The target was 4,4'-diaponeurosporenoate glycosyltransferase from Actinomycetes, an enzyme whose sequence here may be only one domain of the full protein: MSTHATGEPVTRVDADEPVVARTTQPRPPAPAVGPTVSVVIPVRDDADHLDACLTLLGRQTRRPDEVVVVDNGSTDASALVARQHGARVVLEPRPGIPAAAAAGYDAARGELILRLDADTRPGPEWVAHAARVLADADVDAVSGVGRFDLRGPGGALLAHAYLGAYYGLGHLAAGHPVLWGSSAAFRADDWRRVRDQVTRSADVHDDLDLALALGPDLRVVVDRTWRVEVSARSLRPGRQWVQRFGRAFRTLRRQWDVMPPWERWEPRLRR

The binder was a nanobody of 112 residues, and the starting design read: EVQLVESGGGLVQAGGSLRLSCVASGIIIEDNWMAWYRQPPGNERDWVATINSASPHYADSVKGRFTVSRDNAKNTLYLQMNSLEPEDTATYYCWDDDNEIWGQGTLVTVSS

In silico complex, binder last:
């Protein structure tokens, strides 16, 4: 309280007074050691997984500069859990991960955006690893890999097969590597350039949509050493697989209407 | 059979009102996260309004003019559209986010 800036007990509205009363929410940046980092987490009704995820983010060897949790219509304690961990909560009333992710990226204040899902378990070097990869000026976006939380070697094998197929087929469809929304990172400036090219519709895959909007002009890489653990609940057989194929097809179709796959491959095939 | 069926669309003069209905069968929509979208001719689907057990929310372009509501006894979602403008012309779709189901759509045409 040794400052003379007005801020704490001032309840009077002074229309002429500068907004900054005495506390700056963000501390002045020290001379930059590296770019600032926002972690973006969309969530709907997943308070227990979110609590675990945010606990692990609190144990990072490089702490993010902020965590943005996008509350996508939760009715459980998800938003409360996010606030208890000091995350900034953004409400997105449009249903679905594409709208929630976009709202989080729009709200992010960091120079780097790191994306994971509420049921993702990042290791202690996860933030530092992403920042190190993106320090290479020739890398514009990075996507990671993961393990499913299953007993025995079957879970690791299944994750390898699933992500191998996703990245392989996505690369063929896009003409470049694609992003996996459980562990991805890119620059906020690049998001701002492409955000009008992605849809907020609930019936697409937001990570694939973003990846096709980012490149052929930007360098997207898959880093097989950047790992997380994710819940295996998304691999359960059933109707959800039909829905996933439907979302994938709609995502590719909309982006192919902008730039078809043969035009995406042409620059890559030149020697 | 699980489906959502929209009705209540039609031709209306600017400044008029319509009420759209979305009747669910094969599922119960009470407490589900329900939404209305619209697809203007030649454009992508655009979000209009959402309702869940907490509260309704609206796109800025319709705020104050449209009201979403739900009648759980009839398993029906409603969209009351007032002060209609020609820009509101679109096919309106009901969406159930919990079950990931679209309705078939109902056309609304607002003439000058």
């Amino acid at each position: 309280m040794s400052t003379h800036a007005t801020g704490e007990p001032v309840t009077r509205v002074d229309a002429d007074e500068p907004v900054v009363a005495r506390t700056t929410q963000p501390r002045p940046p020290a001379p930059a050691v590296g770019p600032t980092v926002s972690v973006v987490i969309p969530v709907r009704d997943d308070a227990d997984h979110l609590d675990a995820c945010l606990t692990l983010l609190g144990r990072q060897t490089r702490r993010p500069d902020e965590v943005v949790v996008v509350d996508n219509g939760s009715t459980d304690a998800s938003a409360l859990v996010a606030r208890q961990h000091g995350a900034r909560v953004v409400l997105e009333p449009r249903p679905g991960i594409p709208a929630a992710a976009a709202a989080g990226y729009d709200a992010a204040r960091g120079e780097l955006i790191l994306r994971l899902d509420a049921d993702t378990r990042p290791g202690p070097e996860w933030v530092a690893h992403a920042a190190r990869v993106l320090a290479d000026a020739d890398v514009d976006a990075v996507s990671g890999v993961g393990r499913f939380d299953l007993r025995g070697p079957g879970g690791a094998l299944l994750a390898h097969a699933y992500l191998g197929a996703y990245y392989g087929l996505g690369h063929l469809a896009a003409g470049h590597p694609v992003l996996w929304g459980s562990s991805a990172a890119f620059r906020a400036d690049d998001w701002r350039r492409v955000r009008d090219q992605v849809t907020r519709s609930a019936d697409v895959h937001d990570d694939l949509d973003l990846a096709l909007a980012l490149g052929p002009d930007l360098r997207v890489v898959v880093d097989r050493t950047w790992r997380v653990e994710v819940s295996a609940r998304s691999l359960r057989p059933g109707r959800q697989w039909v829905q996933r194929f439907g979302r994938a097809f709609r995502t590719l179709r909309r982006q192919w209407d902008v730039m078809p796959p043969w035009e995406r491959w042409e620059p890559r095939l030149r020697r | 059979e699980v489906q959502l069926v929209e009705s209540g669309g039609g031709l209306v003069q600017a400044g008029g009102s319509l009420r759209l209905s979305c009747v669910a069968s094969g599922i119960i929509i009470e407490d589900n996260w329900m939404a209305w979208y619209r697809q203007p001719p030649g454009n992508e689907r655009d979000w209009v309004a959402t309702i869940n057990s907490a509260s309704p929310h609206y796109a800025d372009s319709v705020k104050g003019r449209f009201t979403v509501s739900r009648d759980n006894a009839k398993n029906t979602l409603y969209l009351q559209m007032n002060s209609l403008e020609p820009e509101d012309t679109a096919t309106y779709y009901c969406w159930d986010d919990d079950n990931e189901i679209w309705g078939q759509g109902t056309l609304v045409t607002v003439s000058s």

Structures and outcomes alike, whether up, down or flat, were computed estimates, and nothing here was measured. Residues are counted sequentially along each chain, not by an antibody numbering scheme.

In the starting model the binder sat across a target surface built from three loop stretches (R44; N72 to T75; P93 to G96) and a helix carrying R239, Q243, R247 and R254. Binder W33, in CDR1, lay over target R44, N72, G73, P93, R94 and P95, with A35 beside it against P95. From CDR2, T50 hydrogen-bonded to the backbone of P93 and N52 to the backbone of G73, while H57 rested on P93. In CDR3, W95 covered target P95 and A202, D97 and D98 both paired with R44, and E100 formed a salt bridge with R247 and touched Q243. The framework helped too: E44 bridged to R254 and hydrogen-bonded to T199, R45 bridged to D203, W47 lay on P93 and R94, and W102 met D203.

The first candidate carried W33L, replacing the broad CDR1 tryptophan that spanned six target residues from R44 to P95. Scored W33L. Verdict: a predicted gain, and the candidate became the running best. L33 kept contact only with target R44 and P95, so the contact list did not explain the result. One possible reason is that a smaller greasy side chain fitted this spot with less crowding.

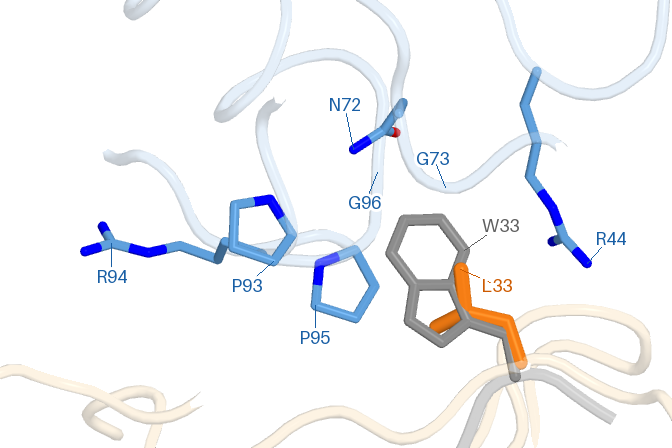
Close-up of W33L, with the old side chain in gray, the new one in orange and target residues, including R44, G73, P93 and P95, in blue. The close-ups each come from a single predicted structure, whose polar contacts are dashed; the text follows the consensus of the predictions, so the two can differ.

The next candidate added P56T in CDR2. P56 had no steady contact with the target. The affinity conferred by P56T was predicted to exceed that of the running best, so the mutation was carried forward. T56 made no steady contact either; the one recorded change was that L33 now also reached target G73. Any benefit was therefore probably indirect, perhaps through the loop's shape, since threonine lacks proline's rigid ring.

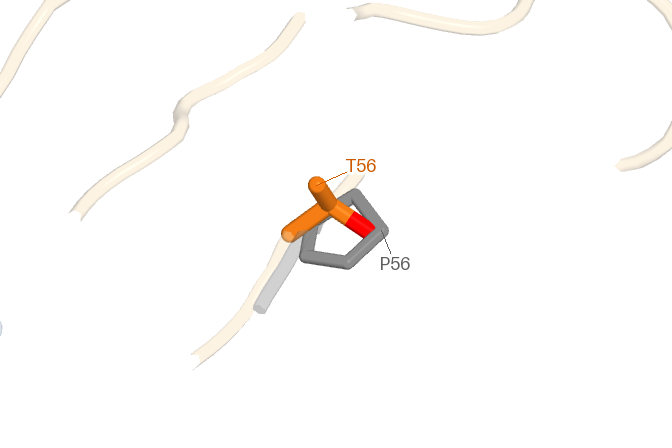
Close-up of P56T, where no target residue is close enough to be drawn.

L33D returned to CDR1, where L33 now lay against target R44, G73 and P95. For L33D, the model expected binding to fall sharply, and the running best stayed as it was. D33 did form a salt bridge with R44, and binder R45 was now seen bridging to target D203, but the contacts with G73 and P95 were gone. The likely reason is that a charged side chain was a poor replacement for a greasy one beside the proline, and one new ion pair did not make up for it.

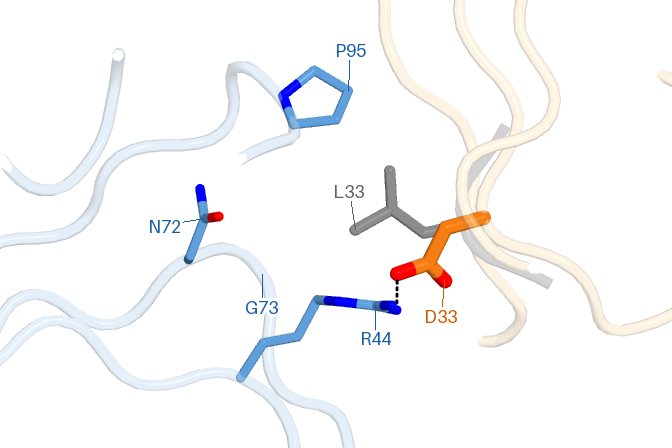
Close-up of L33D, with target residues R44, N72, G73 and P95 drawn.

N52H came next, in CDR2. N52 hydrogen-bonded through its side chain to the backbone of target G73 and lay against T75. The N52H variant, set against the running best, was predicted to be a weaker binder of the target, and it was dropped. H52 kept both of those contacts, but L33 lost its touch on G73. The larger ring may have disturbed its surroundings, though the contacts explain this only in part.

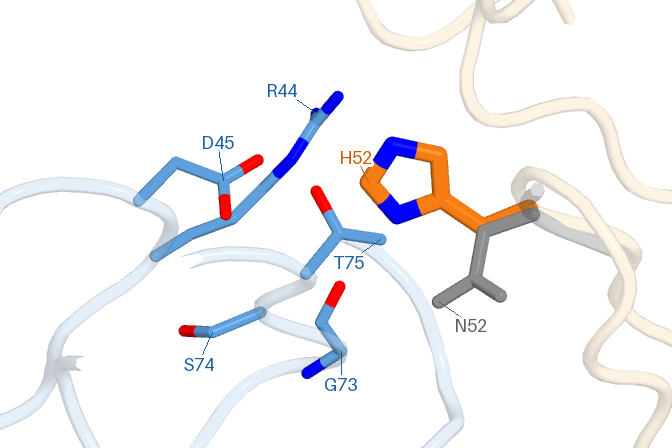
Close-up of N52H, with target residues R44, D45, G73, S74 and T75 drawn.

W95M tested the CDR3 tryptophan that covered target P95 and A202. W95M was likely a setback, by the model's estimate, and the running best was kept. M95 still met P95 but no longer A202. Further off, E44 and R45 showed polar contacts with T199 and D203, while N99, E100 and W102 lost theirs with Q243 and D203. The simplest inference is that methionine, lacking the wide aromatic face, covered less of the target's surface.

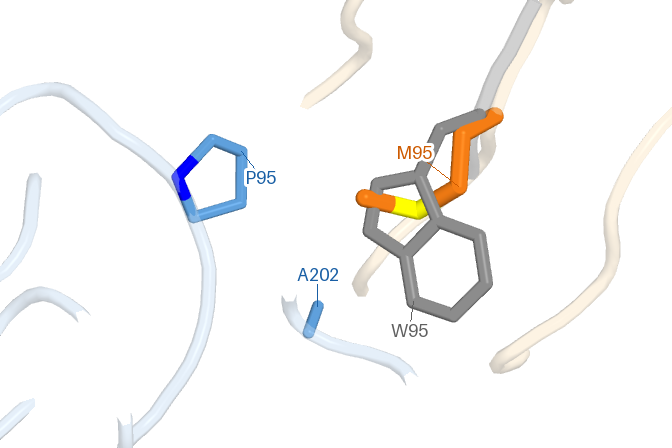
Close-up of W95M, with target residues P95 and A202 drawn.

The following candidate joined H57L + E100I. H57 in CDR2 rested on target P93; E100 in CDR3 bridged to R247 and touched Q243. Scored H57L + E100I. Verdict: a large predicted loss, so neither mutation was kept. L57 still lay on P93, and I100 still touched Q243 and R247, but the salt bridge was gone. L33 also lost G73, while A54 gained T75 and W95 gained D203. Losing the negative charge opposite R247 is a plausible cause, but the pair could not be separated here.

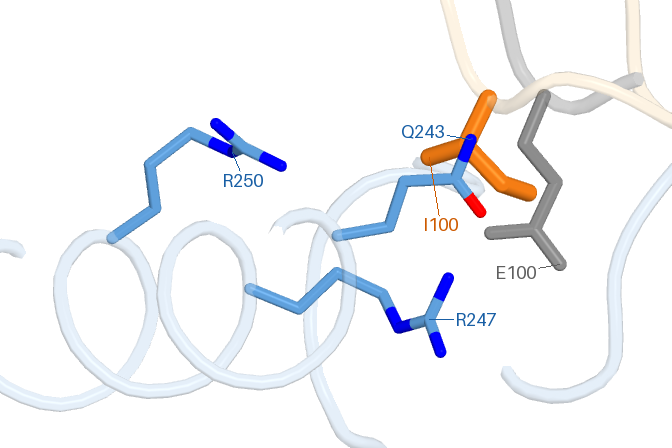
Close-up of E100I, with target residues Q243, R247 and R250 drawn.

E100W then changed position 100 alone, again replacing the glutamate that bridged to target R247 and lay on Q243. The affinity conferred by E100W was predicted to trail that of the running best by a wide margin, and E100 was retained. W100 touched both Q243 and R247 and made a backbone hydrogen bond to Q243, yet the salt bridge had vanished, and L33 lost G73 as well. Aromatic bulk probably could not replace a negative charge facing an arginine.

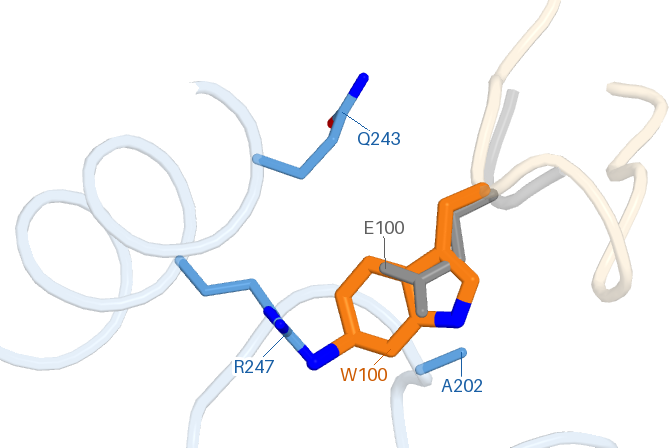
Close-up of E100W, with target residues A202, Q243 and R247 drawn.

Another candidate paired L33I + D97E. L33 touched target R44, G73 and P95; D97, in CDR3, bridged to R44 and lay against P95. For L33I + D97E, the model expected binding to fall steeply, and the running best was unchanged. I33 touched only R44. E97 stayed on P95 and hydrogen-bonded to the backbone of G96, but its bridge to R44 was lost, while W95 gained D203. The extra length of glutamate may have carried its charge away from R44, though the two mutations could not be told apart.

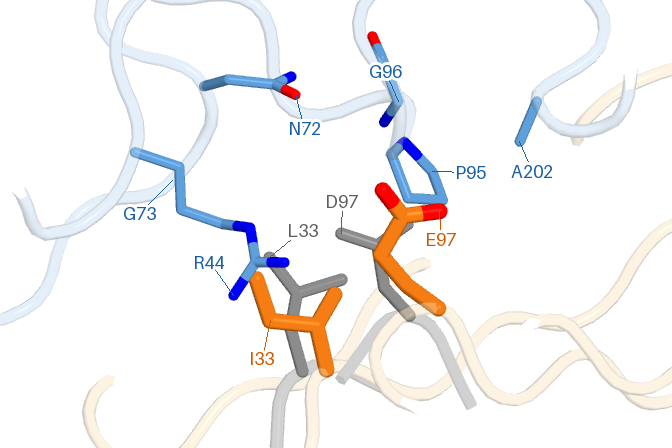
Close-up of L33I and D97E, with target residues R44, N72, G73, P95, G96 and A202 drawn.

T50E + D98L spanned two loops. T50, in CDR2, hydrogen-bonded through its side chain to the backbone of target P93, and D98, in CDR3, bridged to R44. The T50E + D98L variant, set against the running best, was predicted to be a much weaker binder of the target, and it was set aside. The model could not place this variant reliably, so no new contacts could be read. D98L did remove a negative charge that had faced R44, which may have contributed, but the share of each mutation was unknown.

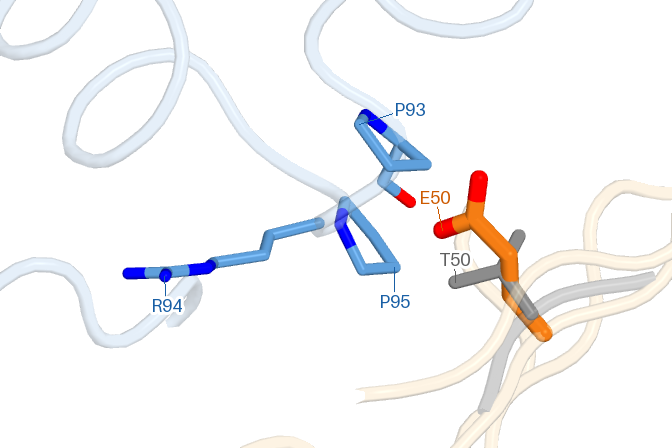
Close-up of T50E, with the variant laid onto the earlier design's pose and target residues P93, R94 and P95 drawn.

L33A + N52D was tried next. L33 covered target R44, G73 and P95, and N52 held the backbone of G73 while lying against T75. L33A + N52D was likely a serious setback in the model's view, and the running best stood. Again no trustworthy placement emerged, so the new contacts were unknown. Alanine offers much less greasy surface than leucine, and aspartate brings a charge where asparagine had none; either could have hurt, and this candidate did not say which.

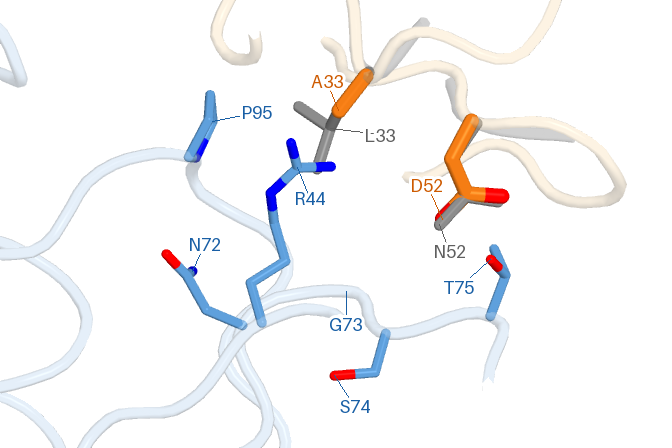
Close-up of L33A and N52D, with target residues R44, N72, G73, S74, T75 and P95 drawn.

N99D + E100Y altered neighbors in CDR3. N99 made backbone hydrogen bonds to target R239 and Q243, and E100 bridged to R247 and touched Q243. Scored N99D + E100Y. Verdict: a predicted loss, and neither was carried forward. D99 kept both backbone bonds, as might be expected when only the side chain changes. Y100 touched Q243 and R247 but had no charge to offer the arginine, a likely contributor, although the mutations were not tested apart.

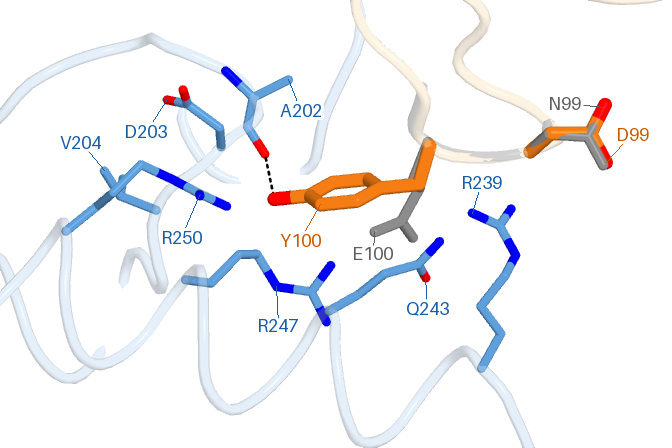
Close-up of N99D and E100Y, with target residues including D203, R239, Q243 and R247 drawn.

A54D changed a small CDR2 residue that made only a glancing contact with target T75. The affinity conferred by A54D was predicted to trail that of the running best, so A54 remained. D54 found no steady contact, and nearby L33 lost G73 and N52 lost T75. The likely problem was a charged side chain placed where no partner answered it.

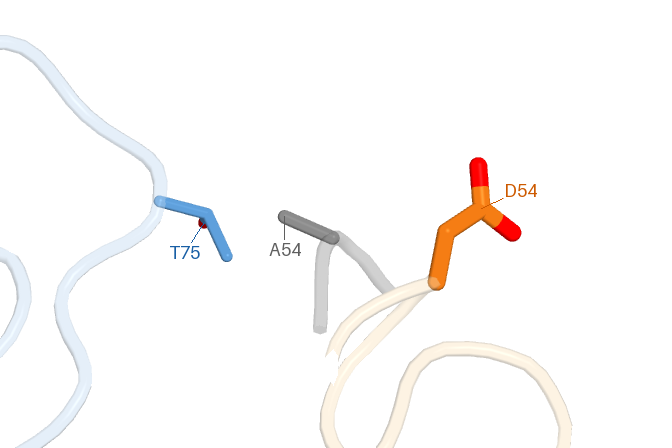
Close-up of A54D, with target residue T75 drawn.

L33R + A35Y enlarged two CDR1 positions. L33 touched target R44, G73 and P95, and A35 lay against P95. For L33R + A35Y, the model expected binding to fall heavily, and the running best held its place. R33 bridged to target D45 and hydrogen-bonded to the backbone of G73, but it also put a positive charge close to R44. Y35 stayed on P95 and hydrogen-bonded to R44. Elsewhere, D46, W47 and E100 gained contacts with R94, P95 and Q243, while Y37 lost P95, E44 lost its bridge to R254 and T50 lost its bond to P93. Repulsion between like charges and added bulk may both have played a part; the pair did not isolate either.

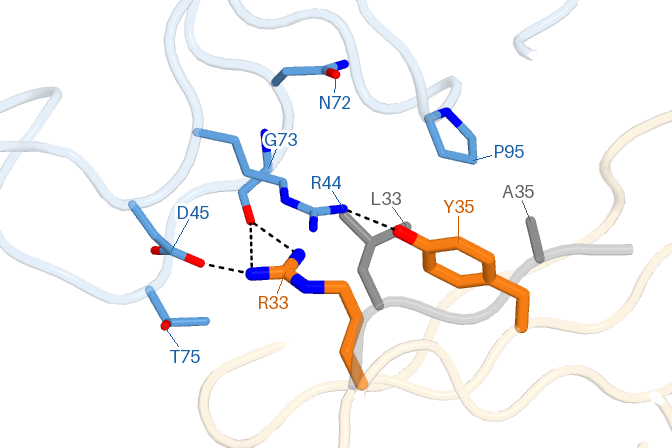
Close-up of L33R and A35Y, with target residues R44, D45, N72, G73, T75 and P95 drawn.

N52D was then examined by itself, at the CDR2 asparagine that hydrogen-bonded to the backbone of target G73 and lay on T75. The N52D variant, set against the running best, was predicted to be a far weaker binder of the target, and N52 was kept. D52 had no steady contact left, and L33 lost G73 too. The two side chains are nearly the same size, so the swap of a neutral amide for a negative charge was the likely cause.

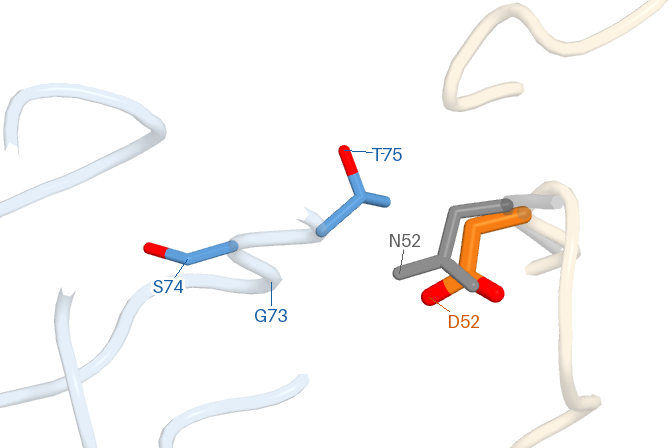
Close-up of N52D, with target residues G73, S74 and T75 drawn.

A54V + H57Y changed two CDR2 positions together. A54 only grazed target T75, and H57 rested on P93. A54V + H57Y was likely an improvement, according to the model, and both mutations entered the running best. V54 now sat firmly against T75, and Y57 reached L91 as well as P93. More greasy and aromatic surface fits this patch, but the gain belonged to the pair, not to either mutation alone.

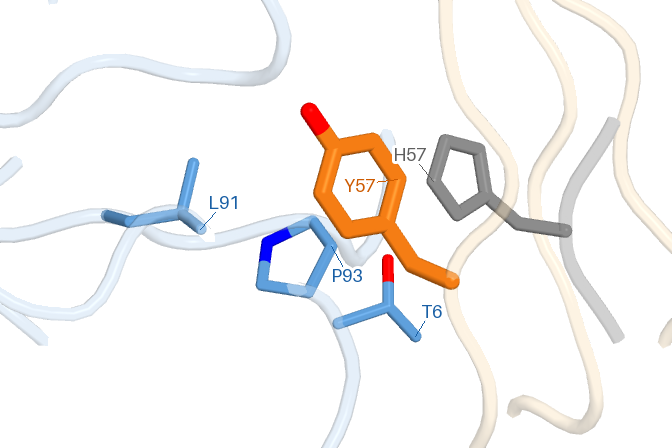
Close-up of H57Y, with target residues T6, L91 and P93 drawn.

T50I + T56L put two greasy side chains into CDR2. T50 hydrogen-bonded to the backbone of target P93, whereas T56 had no steady target contact. Scored T50I + T56L. Verdict: a large predicted loss, and both threonines stayed. The variant could not be placed with any certainty, so its contacts were unknown. Isoleucine has no hydroxyl with which to keep the bond to P93, which may account for some of the fall, but the effect of T56L was not separated.

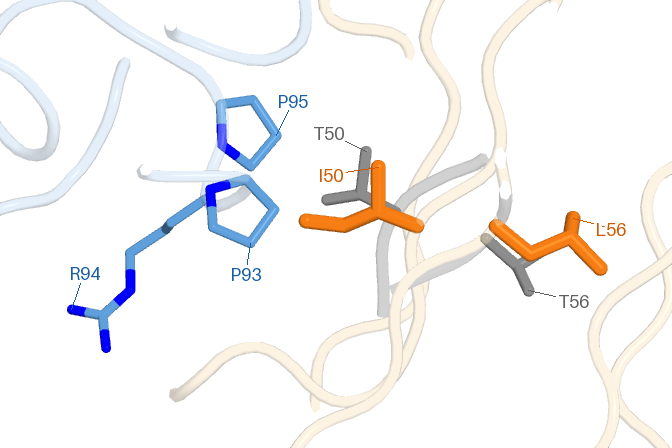
Close-up of T50I and T56L, with target residues P93, R94 and P95 drawn.

L33I was scored alone, against the leucine that touched target R44, G73 and P95. The affinity conferred by L33I was predicted to trail that of the running best, and L33 stayed. I33 met only R44; W95 also lost its contact with P95, and D98 its bridge to R44. Both side chains are greasy and equal in size, so the difference probably lay in shape, with isoleucine branching closer to the backbone.

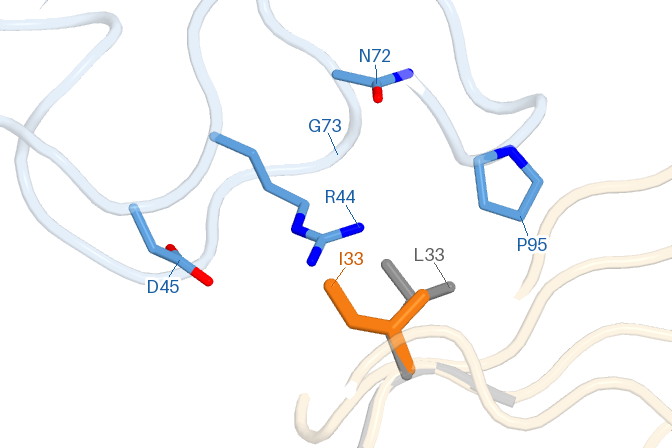
Close-up of L33I, with target residues R44, D45, N72, G73 and P95 drawn.

The best design overall therefore carried W33L, P56T, A54V and H57Y, and was predicted to be far better than the start: EVQLVESGGGLVQAGGSLRLSCVASGIIIEDNLMAWYRQPPGNERDWVATINSVSTYYADSVKGRFTVSRDNAKNTLYLQMNSLEPEDTATYYCWDDDNEIWGQGTLVTVSS

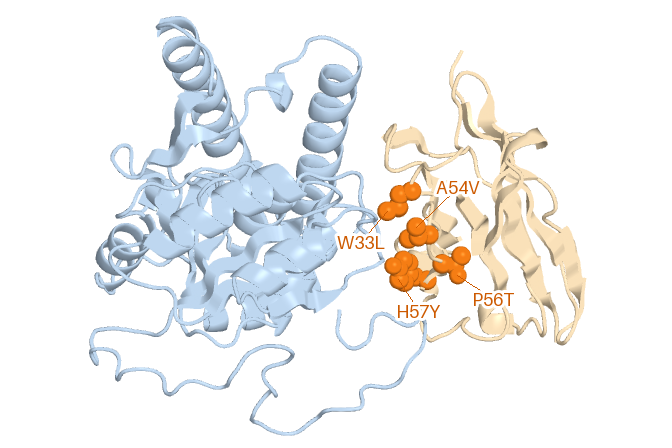
The whole final complex, with the target in pale blue, the binder in pale orange and the side chains that differ from the start as orange spheres.

Taken together, the predictions favored a binder that met this target's prolines with well-shaped greasy surface and its arginines with acids. Position 33 wanted leucine: tryptophan, aspartate and isoleucine all fared worse alone, and alanine and arginine appeared only in losing pairs. Position 95 favored tryptophan over methionine. In CDR2, N52 was best left alone, since histidine cost some predicted binding and aspartate much more. T50 probably mattered for its bond to the backbone of P93, although it was only ever changed alongside another residue. Valine at 54 and tyrosine at 57 were favored as a pair, while aspartate at 54 was not. Threonine at 56 was preferred to proline, for reasons the contacts left unclear.

E100 was the clearest charged position: every replacement lost the salt bridge to R247 and fared worse, including tryptophan on its own. D97 and D98 faced R44 and seemed worth keeping, though their mutations were tested only in pairs. E44, R45, W47 and W102 also carried modelled contacts, but were never changed, so their importance remained untested. The main things to avoid were charge at positions 33, 52 and 54, and the loss of the acid at 100. A new contact was no guarantee either: D33 gained a salt bridge and was still predicted to bind far less well.